What a helical target asks of a small binder, one edit at a time

The starting design is a 93-residue minibinder posed against a DUF465 domain-containing protein from an Acidobacteriota bacterium. Every structure and every outcome below comes from computation, not from an experiment, and whether any of these designs really binds is unknown.

The target sequence: MAMSVLIGETEAREQLMASNEEFRRLAAEHQVYAEQLEKLTHRSHLSEEEKLQEITLKKKKLMLKDQMYSIVQRHRRQAEVQSR

The starting binder: SEEEAERIPPEDRAIGLSYLRNFLPRFVRDNFGLDLAGLAGPGEEDEAFVIKLLAKLSPEQLEETVAVPEMDDDADLRLLAFAAVAKAIRRKQ

Computed backbone of the complex, before any changes:
């Protein structure tokens, strides 16, 4: 007896980018932190304040990634219910 | 590589391993139907738990796990995940 198959994570992310303003804002914020980190990573010398900033940005970026993952899984479950 | 993962600064490694420690039980539950969060021992280091969890996965499941989008835009997470997979494979032997 087969259970319903959930849509893939990549498809779910594409649907959320098209339809969910909160998800788009989180993705945009994640990208901003990623760009700020890239600028720091390209420097060969960072002040102590810049090193602390780098660590903070890494933690914030990962927090956003976790929030986005939760939204993706909720969407996948909701898509299964609607397809029934 | 494992060698590249060992060169990750210790604080960055701790951040990445803490993320993996929390992410992986949810991922394997959501995608493989496996409830492995209870594998964590009291006070167990994040890396040890990650390796132990990955050792429960088949080769196909391991491949899917390291290919997820969450790894694609974070070089430290990719390195840490690949290194942990290598250690998990050795643990199975």
């Amino acid at each position: 007896m087969a259970m319903s198959v959930l849509i893939g994570e990549t498809e779910a992310r594409e649907q959320l980018m098209a339809s969910n303003e909160e998800f788009r804002r989180l993705a945009a914020e994640h990208q901003v932190y990623a760009e700020q980190l890239e600028k720091l990573t390209h420097r060969s010398h960072l002040s102590e304040e810049e090193k602390l900033q780098e660590i903070t940005l890494k933690k914030k970026k990962l927090m956003l990634k976790d929030q986005m993952y939760s939204i993706v899984q909720r969407h996948r479950r909701q898509a299964e219910v609607q397809s029934r | 590589s494992e060698e590249e993962a060992e060169r990750i600064p210790p604080e960055d490694r701790a951040i990445g391993l803490s993320y993996l420690r929390n992410f992986l039980p949810r991922f394997v539950r959501d995608n493989f139907g496996l409830d492995l969060a209870g594998l964590a021992g009291p006070g167990e280091e994040d890396e040890a738990f990650v390796i132990k969890l990955l050792a429960k996965l088949s080769p196909e499941q391991l491949e899917e796990t390291v290919a997820v989008p969450e790894m694609d835009d974070d070089a430290d997470l990719r390195l840490l995940a690949f290194a942990a997979v290598a250690k998990a494979i050795r643990r199975k032997q």

The binder's helix 2 does most of the work. E11 and I15 rest against the target's I55, with I15 also reaching K59. D12 forms a salt bridge with K58. Further along, Y19 lies against L62, K65 and D66, F23 meets Y69, R26 pairs with D66, and N31 hydrogen-bonds to E9 and R76. A second patch follows on a loop, where E70 pairs with the target's R13, D73 with K65 and D74 with K61. Just beyond, L77 on helix 5 covers L62 and K65. Each mutant below is compared with the parent sequence, meaning the best design so far, and its edits are kept only if it is predicted to do better.

Problem: Should E11A + D12S + A48D, two edits on helix 2 and one on helix 3, be considered a predicted gain-of-binding variant?

Solution: No, it is predicted to lose binding, by a large margin, and the parent sequence stands. In the parent, E11 rests against the target's I55 and D12 holds K58 by a salt bridge, while A48 has no steady contact. The model doesn't settle on a pose for the mutant, so its new contacts can't be read. A likely factor is that alanine and serine are small and uncharged, leaving little to replace what E11 and D12 did.

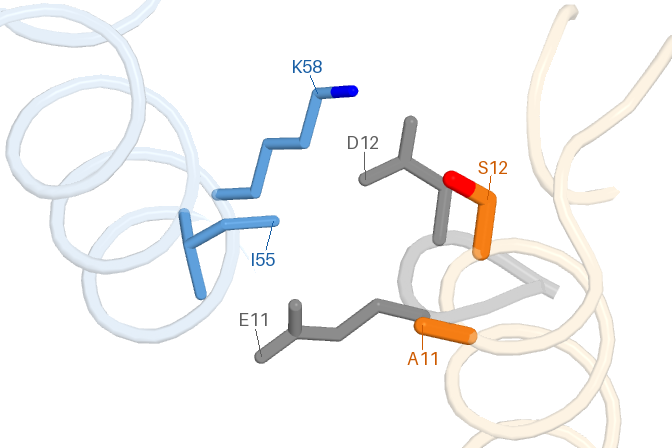
E11A and D12S on helix 2, laid onto the earlier design's pose near the target's I55 and K58, with old side chains in gray, new ones in orange and target residues in blue. Throughout, dashed lines are the polar contacts of just the one model drawn; a bond that most other predictions lack is treated as absent in the text.

Problem: Would the F23R + E70S variant be predicted to bind the target better or worse than the parent sequence?

Solution: Far worse, by prediction, so neither edit is kept. F23, on helix 2, lies against the target's Y69. E70, on the loop, has a salt bridge with R13 and a backbone hydrogen bond to K65, though it also sits near the like-charged E9. No reliable pose emerges for the mutant. Arginine swaps a nonpolar ring for a charged chain opposite Y69, which may be part of the trouble, but the two edits can't be separated.

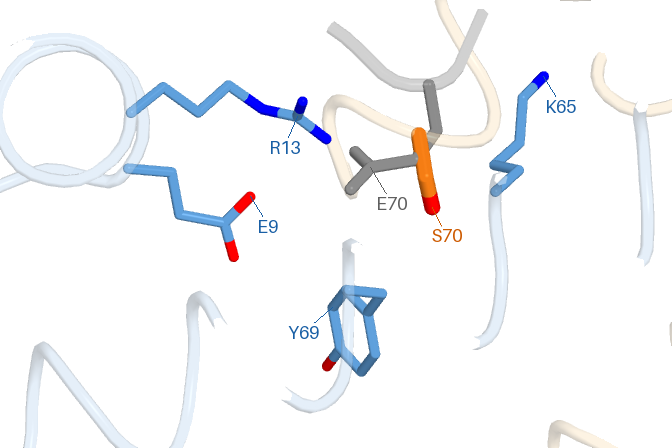
E70S on the binder's loop, with the target's E9, R13, K65 and Y69.

Problem: If we introduced D12G + D74S + L77H, should we expect the binder to improve?

Solution: No, a steep decline is expected, and the parent sequence is unchanged. G12 only grazes the target's K58, and S74 only grazes K61, so both salt bridges are gone. H77, on helix 5, still rests against L62 but no longer against K65. D73 picks up a salt bridge with K61, which evidently doesn't make up the difference. Glycine and serine carry no charge to offer a lysine, a plausible reason for the loss.

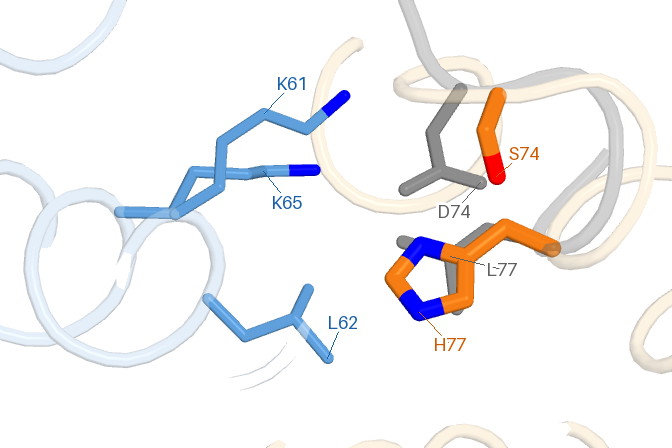
L77H and D74S beside the target's K61, L62 and K65.

Problem: Tell me if E11F + F27Y, both on helix 2, compromises predicted binding.

Solution: Yes, binding is predicted to be compromised, plainly though not drastically, and the edits are dropped. F11 lies against the target's I55 just as E11 did, and Y27 brushes E9 and Y69 just as F27 did. The one listed change is that the binder's D12 now sits close to E54, which has the same charge. That is thin evidence, and the contacts don't really explain the result.

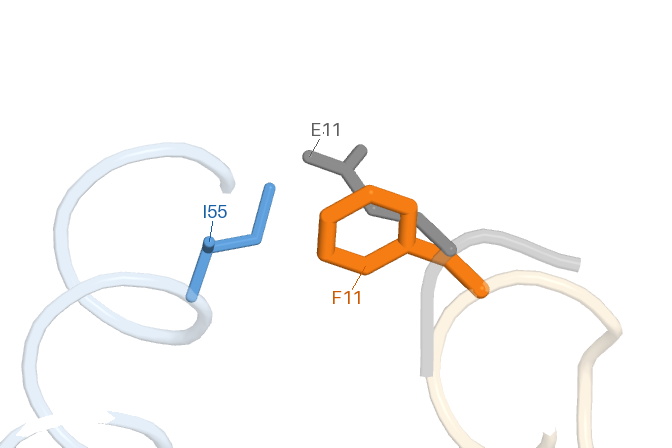
E11F on helix 2, facing the target's I55.

Problem: Should Y19Q + P69D be considered a predicted gain-of-binding variant?

Solution: No, it is predicted to lose binding heavily, and the parent sequence holds. Y19, midway along helix 2, covers the target's L62, K65 and D66, while P69 on the loop rests against R13. The mutant's pose is too uncertain to read. Glutamine is polar and has no ring, so it is probably a poor stand-in beside L62, although P69D may share the blame.

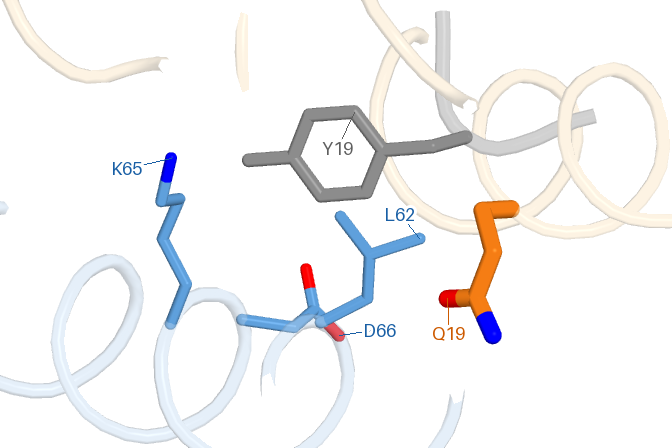
Y19Q on helix 2, with the target's L62, K65 and D66.

Problem: Would the I15L + A81F variant be predicted to bind better or worse than the parent sequence?

Solution: Better, by prediction, and both edits carry forward into a new parent sequence. I15 touched the target's I55 and K59; L15 now lies against K58, K59 and L62. F81, on helix 5, makes no steady contact, as A81 made none. Elsewhere D12 gains I55, D76 gains a salt bridge with K58, and D74 trades its K61 salt bridge for one with K65, while L77 loses its hold on L62 and K65. Leucine's nonpolar side chain suits L62, which may contribute.

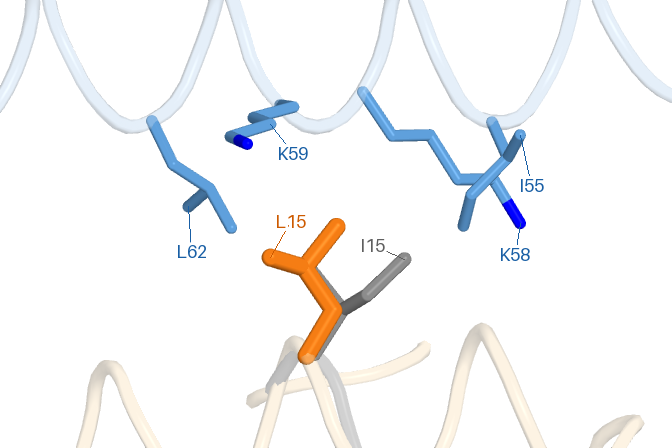
I15L on helix 2, with the target's I55, K58, K59 and L62.

Problem: If we introduced E11A + N31Q + G33L, should we expect the binder to improve?

Solution: No, a large decline is expected, and the parent sequence stays. E11 now only brushes the target's I55, and G33, in a loop, touches nothing steadily. N31, near the end of helix 2, has the most to lose: it hydrogen-bonds to E9 and R76. The mutant gives no dependable pose. Glutamine keeps the same polar group on a longer chain, so a misfit at this position is possible, but unproven.

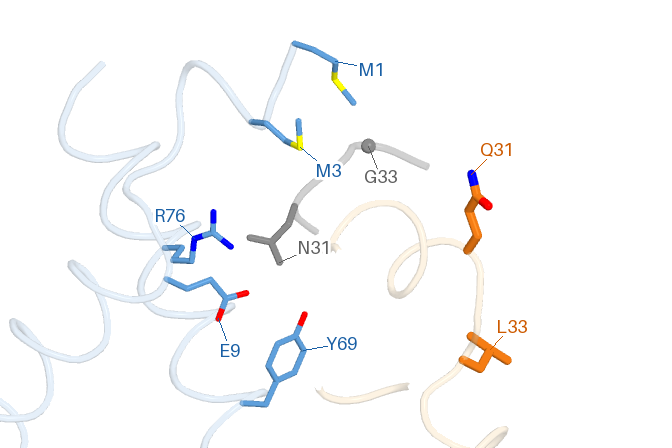
N31Q and G33L, laid onto the earlier design's pose, with the target's M1, M3, E9, Y69 and R76.

Problem: Tell me if A48E + A75P + K92A compromises predicted binding.

Solution: No, binding is predicted to stay intact, about equal to that of the parent sequence, which is kept. A48 on helix 3 and A75 and K92 on helix 5 have no steady contact with the target, and neither do their replacements. The only listed change is that D12 no longer rests against I55. Edits away from the interface have little to disturb, which probably explains the quiet result.

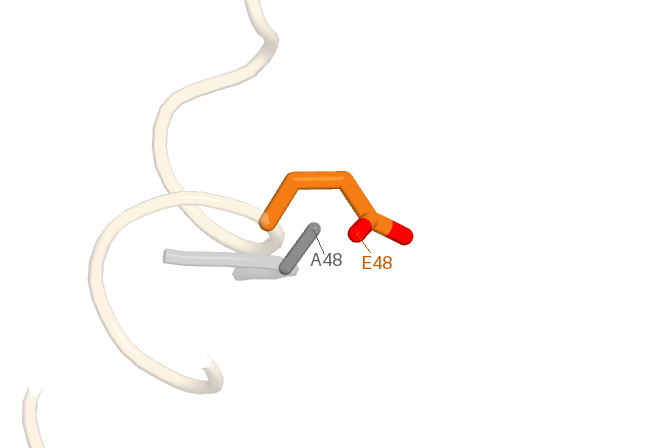
A48E on helix 3, with no target residue close enough to be drawn.

Problem: Should F23M + F27A + D76N be considered a predicted gain-of-binding variant?

Solution: No, a large loss of binding is predicted, and the parent sequence remains. M23 loses the contact F23 had with the target's Y69, and A27 only brushes Y69, no longer reaching E9. On helix 5, N76 loses the salt bridge that D76 made with K58. D12 also lets go of I55, and D74 of K65. Swapping two aromatic rings for nonaromatic side chains near Y69 likely hurts, though D76N clouds the picture.

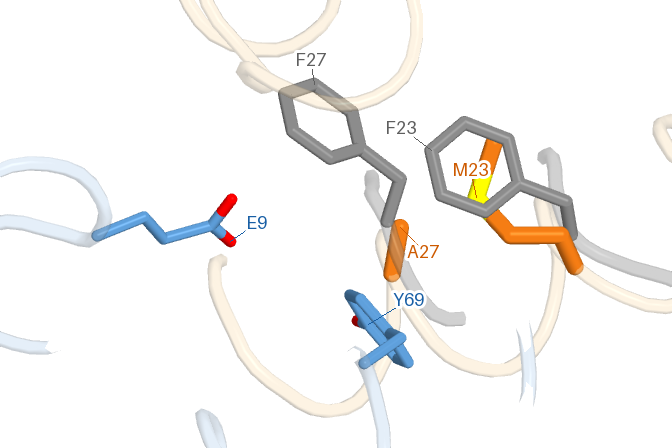
F27A and F23M on helix 2, with the target's E9 and Y69.

Problem: Would the R26Y + E70D variant be predicted to bind better or worse than the parent sequence?

Solution: Much worse, by prediction, so the parent sequence is kept. R26, on helix 2, has a salt bridge with the target's D66, a backbone hydrogen bond to Y69 and close contact with that ring; Y26 merely grazes Y69. D70 keeps most of what E70 had, including the salt bridge with R13, but no longer rests against K65. D12 and D74 lose contacts too. Tyrosine has no positive charge to offer D66, a reasonable suspect here.

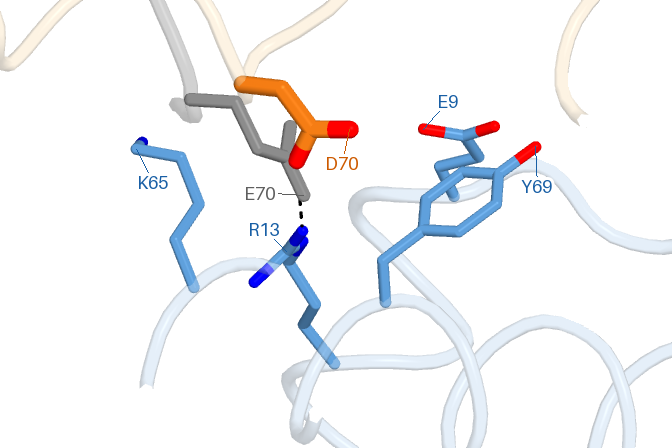
E70D on the loop, with the target's E9, R13, K65 and Y69.

Problem: If we introduced D12G + D74N, should we expect the binder to improve?

Solution: No, a sharp decline is expected, and neither edit is adopted. D12 has a salt bridge with the target's K58 and touches I55, despite sitting near the like-charged E54; G12 just skims I55. N74 skims L62 and loses the salt bridge with K65. P69 gains a backbone hydrogen bond to K65 and L77 regains L62, but Y19 loses K65. Glycine has no side chain to fill the space at position 12, which may matter as much as the lost charges.

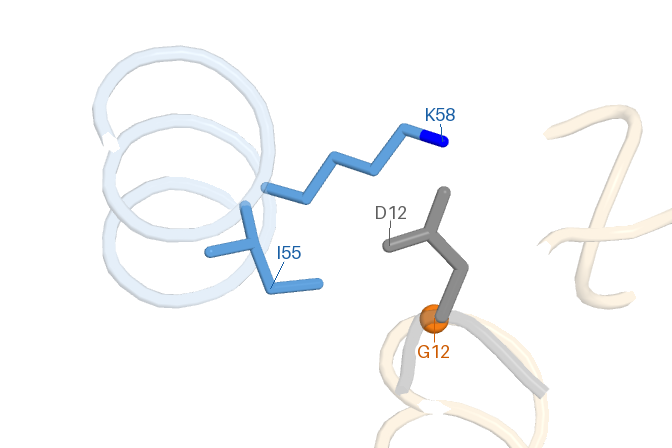
D12G on helix 2, with the target's I55 and K58.

Problem: Tell me if R26Y + F27Y compromises predicted binding.

Solution: Yes, binding is predicted to be badly compromised, and the parent sequence stays. Y26 still lies against the target's Y69 but gives up the salt bridge with D66 and the backbone hydrogen bond to Y69. Y27 does gain ground, resting against E9 and forming a backbone hydrogen bond to Y69. D74 loses its salt bridge with K65. Again, an uncharged ring can't replace arginine's pairing with D66, which may outweigh the gains.

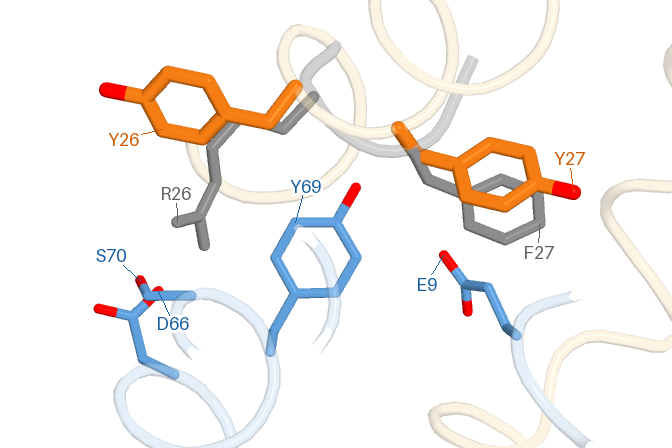
R26Y and F27Y on helix 2, with the target's E9, D66, Y69 and S70.

Problem: Should L15D + N31D + P69Y be considered a predicted gain-of-binding variant?

Solution: No, it is predicted to lose binding by a wide margin, and nothing carries forward. L15 lies against the target's K58, K59 and L62, N31 hydrogen-bonds to E9 and R76, and P69 touches R13. The mutant yields no trustworthy pose. Aspartate could attract the lysines but is a poor neighbor for nonpolar L62, one possible cause among three edits.

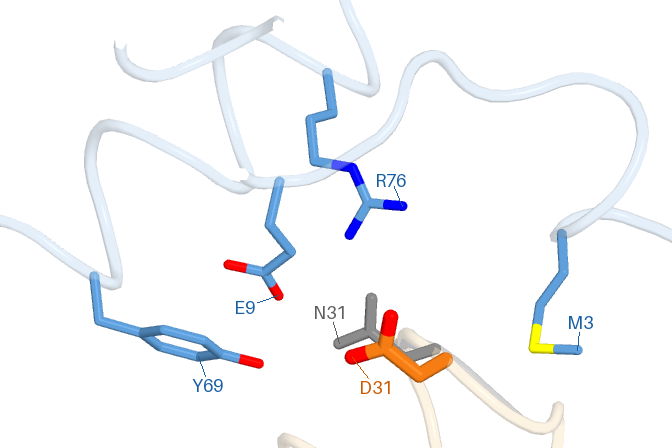
N31D on helix 2, laid onto the earlier design's pose, with the target's M3, E9, Y69 and R76.

Problem: Would the L15A + F27I + L77E variant be predicted to bind better or worse than the parent sequence?

Solution: Far worse, by prediction, and the parent sequence holds. A15 has no steady contact where L15 covered the target's K58, K59 and L62. The other two edits look helpful on paper: I27 rests against Y69, and E77 forms a salt bridge with K65. D74 switches its salt bridge from K65 to K61, and D12 loses I55. Alanine is probably too short to cover what leucine did.

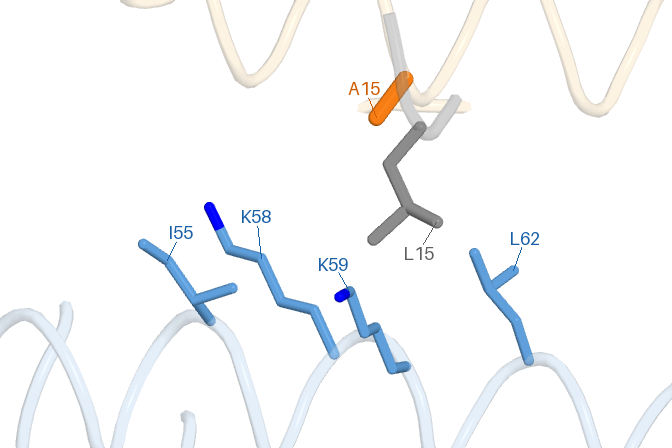
L15A on helix 2, with the target's I55, K58, K59 and L62.

Problem: If we introduced D12E + Y19L + F27V, all on helix 2, should we expect the binder to improve?

Solution: No, a large decline is expected, and the parent sequence is retained. D12 pairs with the target's K58, Y19 lies against L62 and K65, and F27 brushes E9 and Y69. No firm pose comes back for the mutant. D12E keeps its charge, while Y19L and F27V both remove rings. Nonpolar character alone may not be enough at those two positions, but the edits aren't separated.

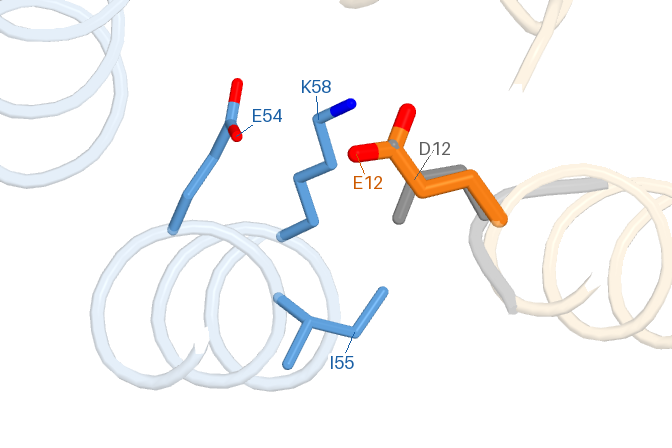
D12E on helix 2, laid onto the earlier design's pose, with the target's E54, I55 and K58.

Problem: Tell me if Y19R + L77M compromises predicted binding.

Solution: Yes, binding is predicted to be severely compromised, and both edits are left behind. Y19 rests against the target's L62 and K65, and L77 only brushes the same pair. The mutant's pose can't be trusted, so its contacts stay unknown. Arginine brings a positive charge toward K65, which is also positive, and that is a likely source of trouble.

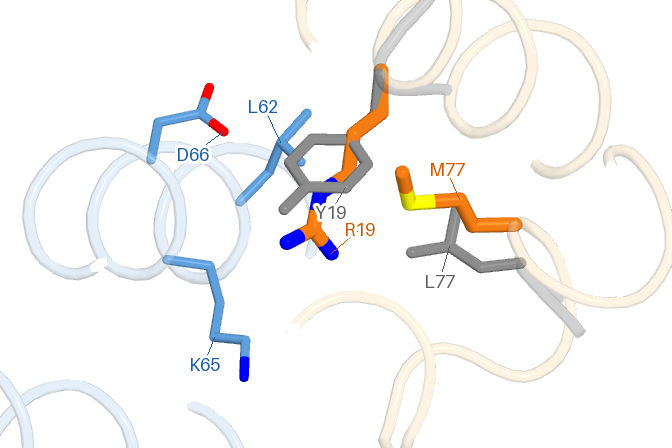
Y19R and L77M, with the target's L62, K65 and D66.

Problem: Should G16Y + E70L be considered a predicted gain-of-binding variant?

Solution: Yes, it is predicted to gain binding, and both edits enter the parent sequence. G16, on helix 2, touched nothing steadily; Y16 lies against the target's L62. L70 gives up all of E70's contacts, both the salt bridge with R13 and the crowding with E9. F27 and N31 now reach V5, and E64's side chain hydrogen-bonds to V5's backbone. The costs are D12's contact with I55, P69's with R13 and D76's salt bridge with K58. A ring where there was no side chain may help, though E70L could matter equally.

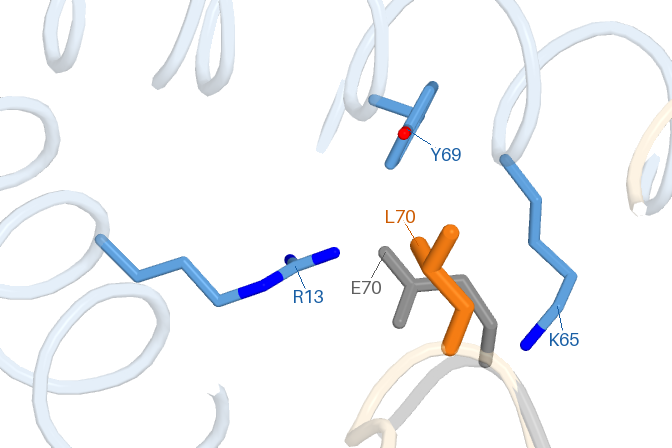
E70L on the loop, with the target's R13, K65 and Y69.

Problem: Would the D12I + A67M + M71W variant be predicted to bind better or worse than the parent sequence?

Solution: Better, by prediction, so all three edits are kept. I12 gives up D12's salt bridge with the target's K58 but rests against both I55 and K58. M67, on helix 4, brushes A2 and L6, and W71, on the loop, brushes K65. Y16 gains K58, D30 gains Y69 and V68 gains V5, while L15 loses I55 and D73 loses its salt bridge with K61. Nonpolar isoleucine is a natural partner for I55, which may offset the lost charge pair.

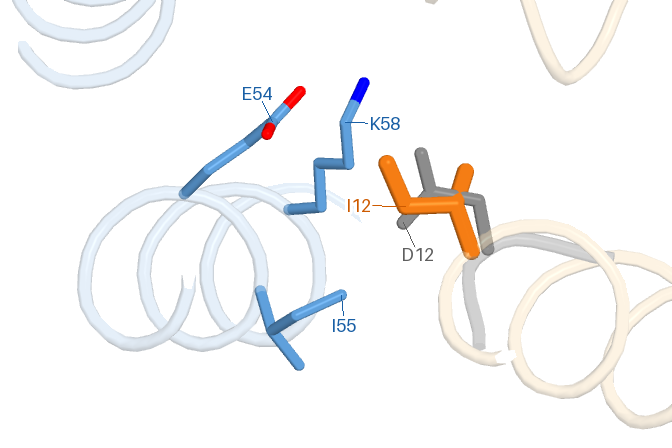
D12I on helix 2, with the target's E54, I55 and K58.

This last mutant is the overall best, predicted to be far better than the starting design. It carries D12I, I15L, G16Y, A67M, E70L, M71W and A81F.

The final binder: SEEEAERIPPEIRALYLSYLRNFLPRFVRDNFGLDLAGLAGPGEEDEAFVIKLLAKLSPEQLEETVMVPLWDDDADLRLLFFAAVAKAIRRKQ

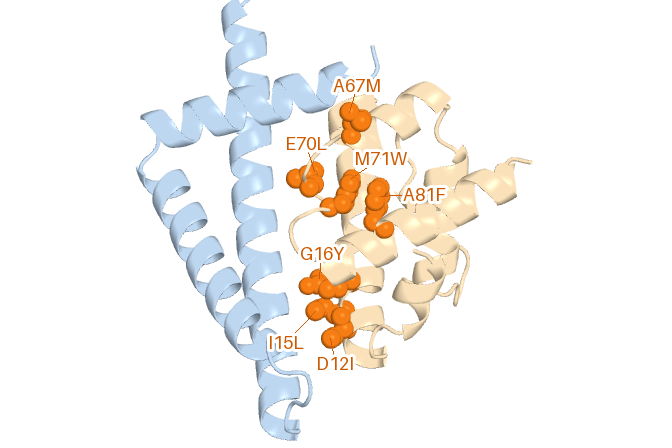
The whole final complex, with the target in pale blue, the binder in pale orange and the side chains that differ from the start as orange spheres.

What does this target want from a binder? The predictions favor a long helix with a nonpolar and aromatic face. At its start, positions 12, 15 and 16 cover the target's I55, K58, K59 and L62, and the best design fills them with isoleucine, leucine and tyrosine. Small or charged replacements for L15 appear only in losing mutants. At position 12, so do serine, glycine and glutamate, yet aspartate's salt bridge proves dispensable once isoleucine arrives.

Farther along, the predictions favor keeping Y19 against L62 and K65, since glutamine, leucine and arginine all appear in large losses. They also favor aromatic rings at 23 and 27 near Y69, and arginine at 26, where it pairs with D66; tyrosine there accompanies two large losses. N31 looks worth keeping too, as neither glutamine nor aspartate turns up in a winner.

On the loop, leucine at 70 belongs to a winning pair, while serine and aspartate there sit in losing ones. Acidic residues at 73, 74 and 76 suit the lysines and H30 nearby, though their salt bridges shift from one design to the next. What to avoid, then, is a small side chain where the helix needs bulk, or a positive charge facing K65. Nearly all these edits were tested in company, so each lesson is a predicted tendency, not a proven rule for any single residue.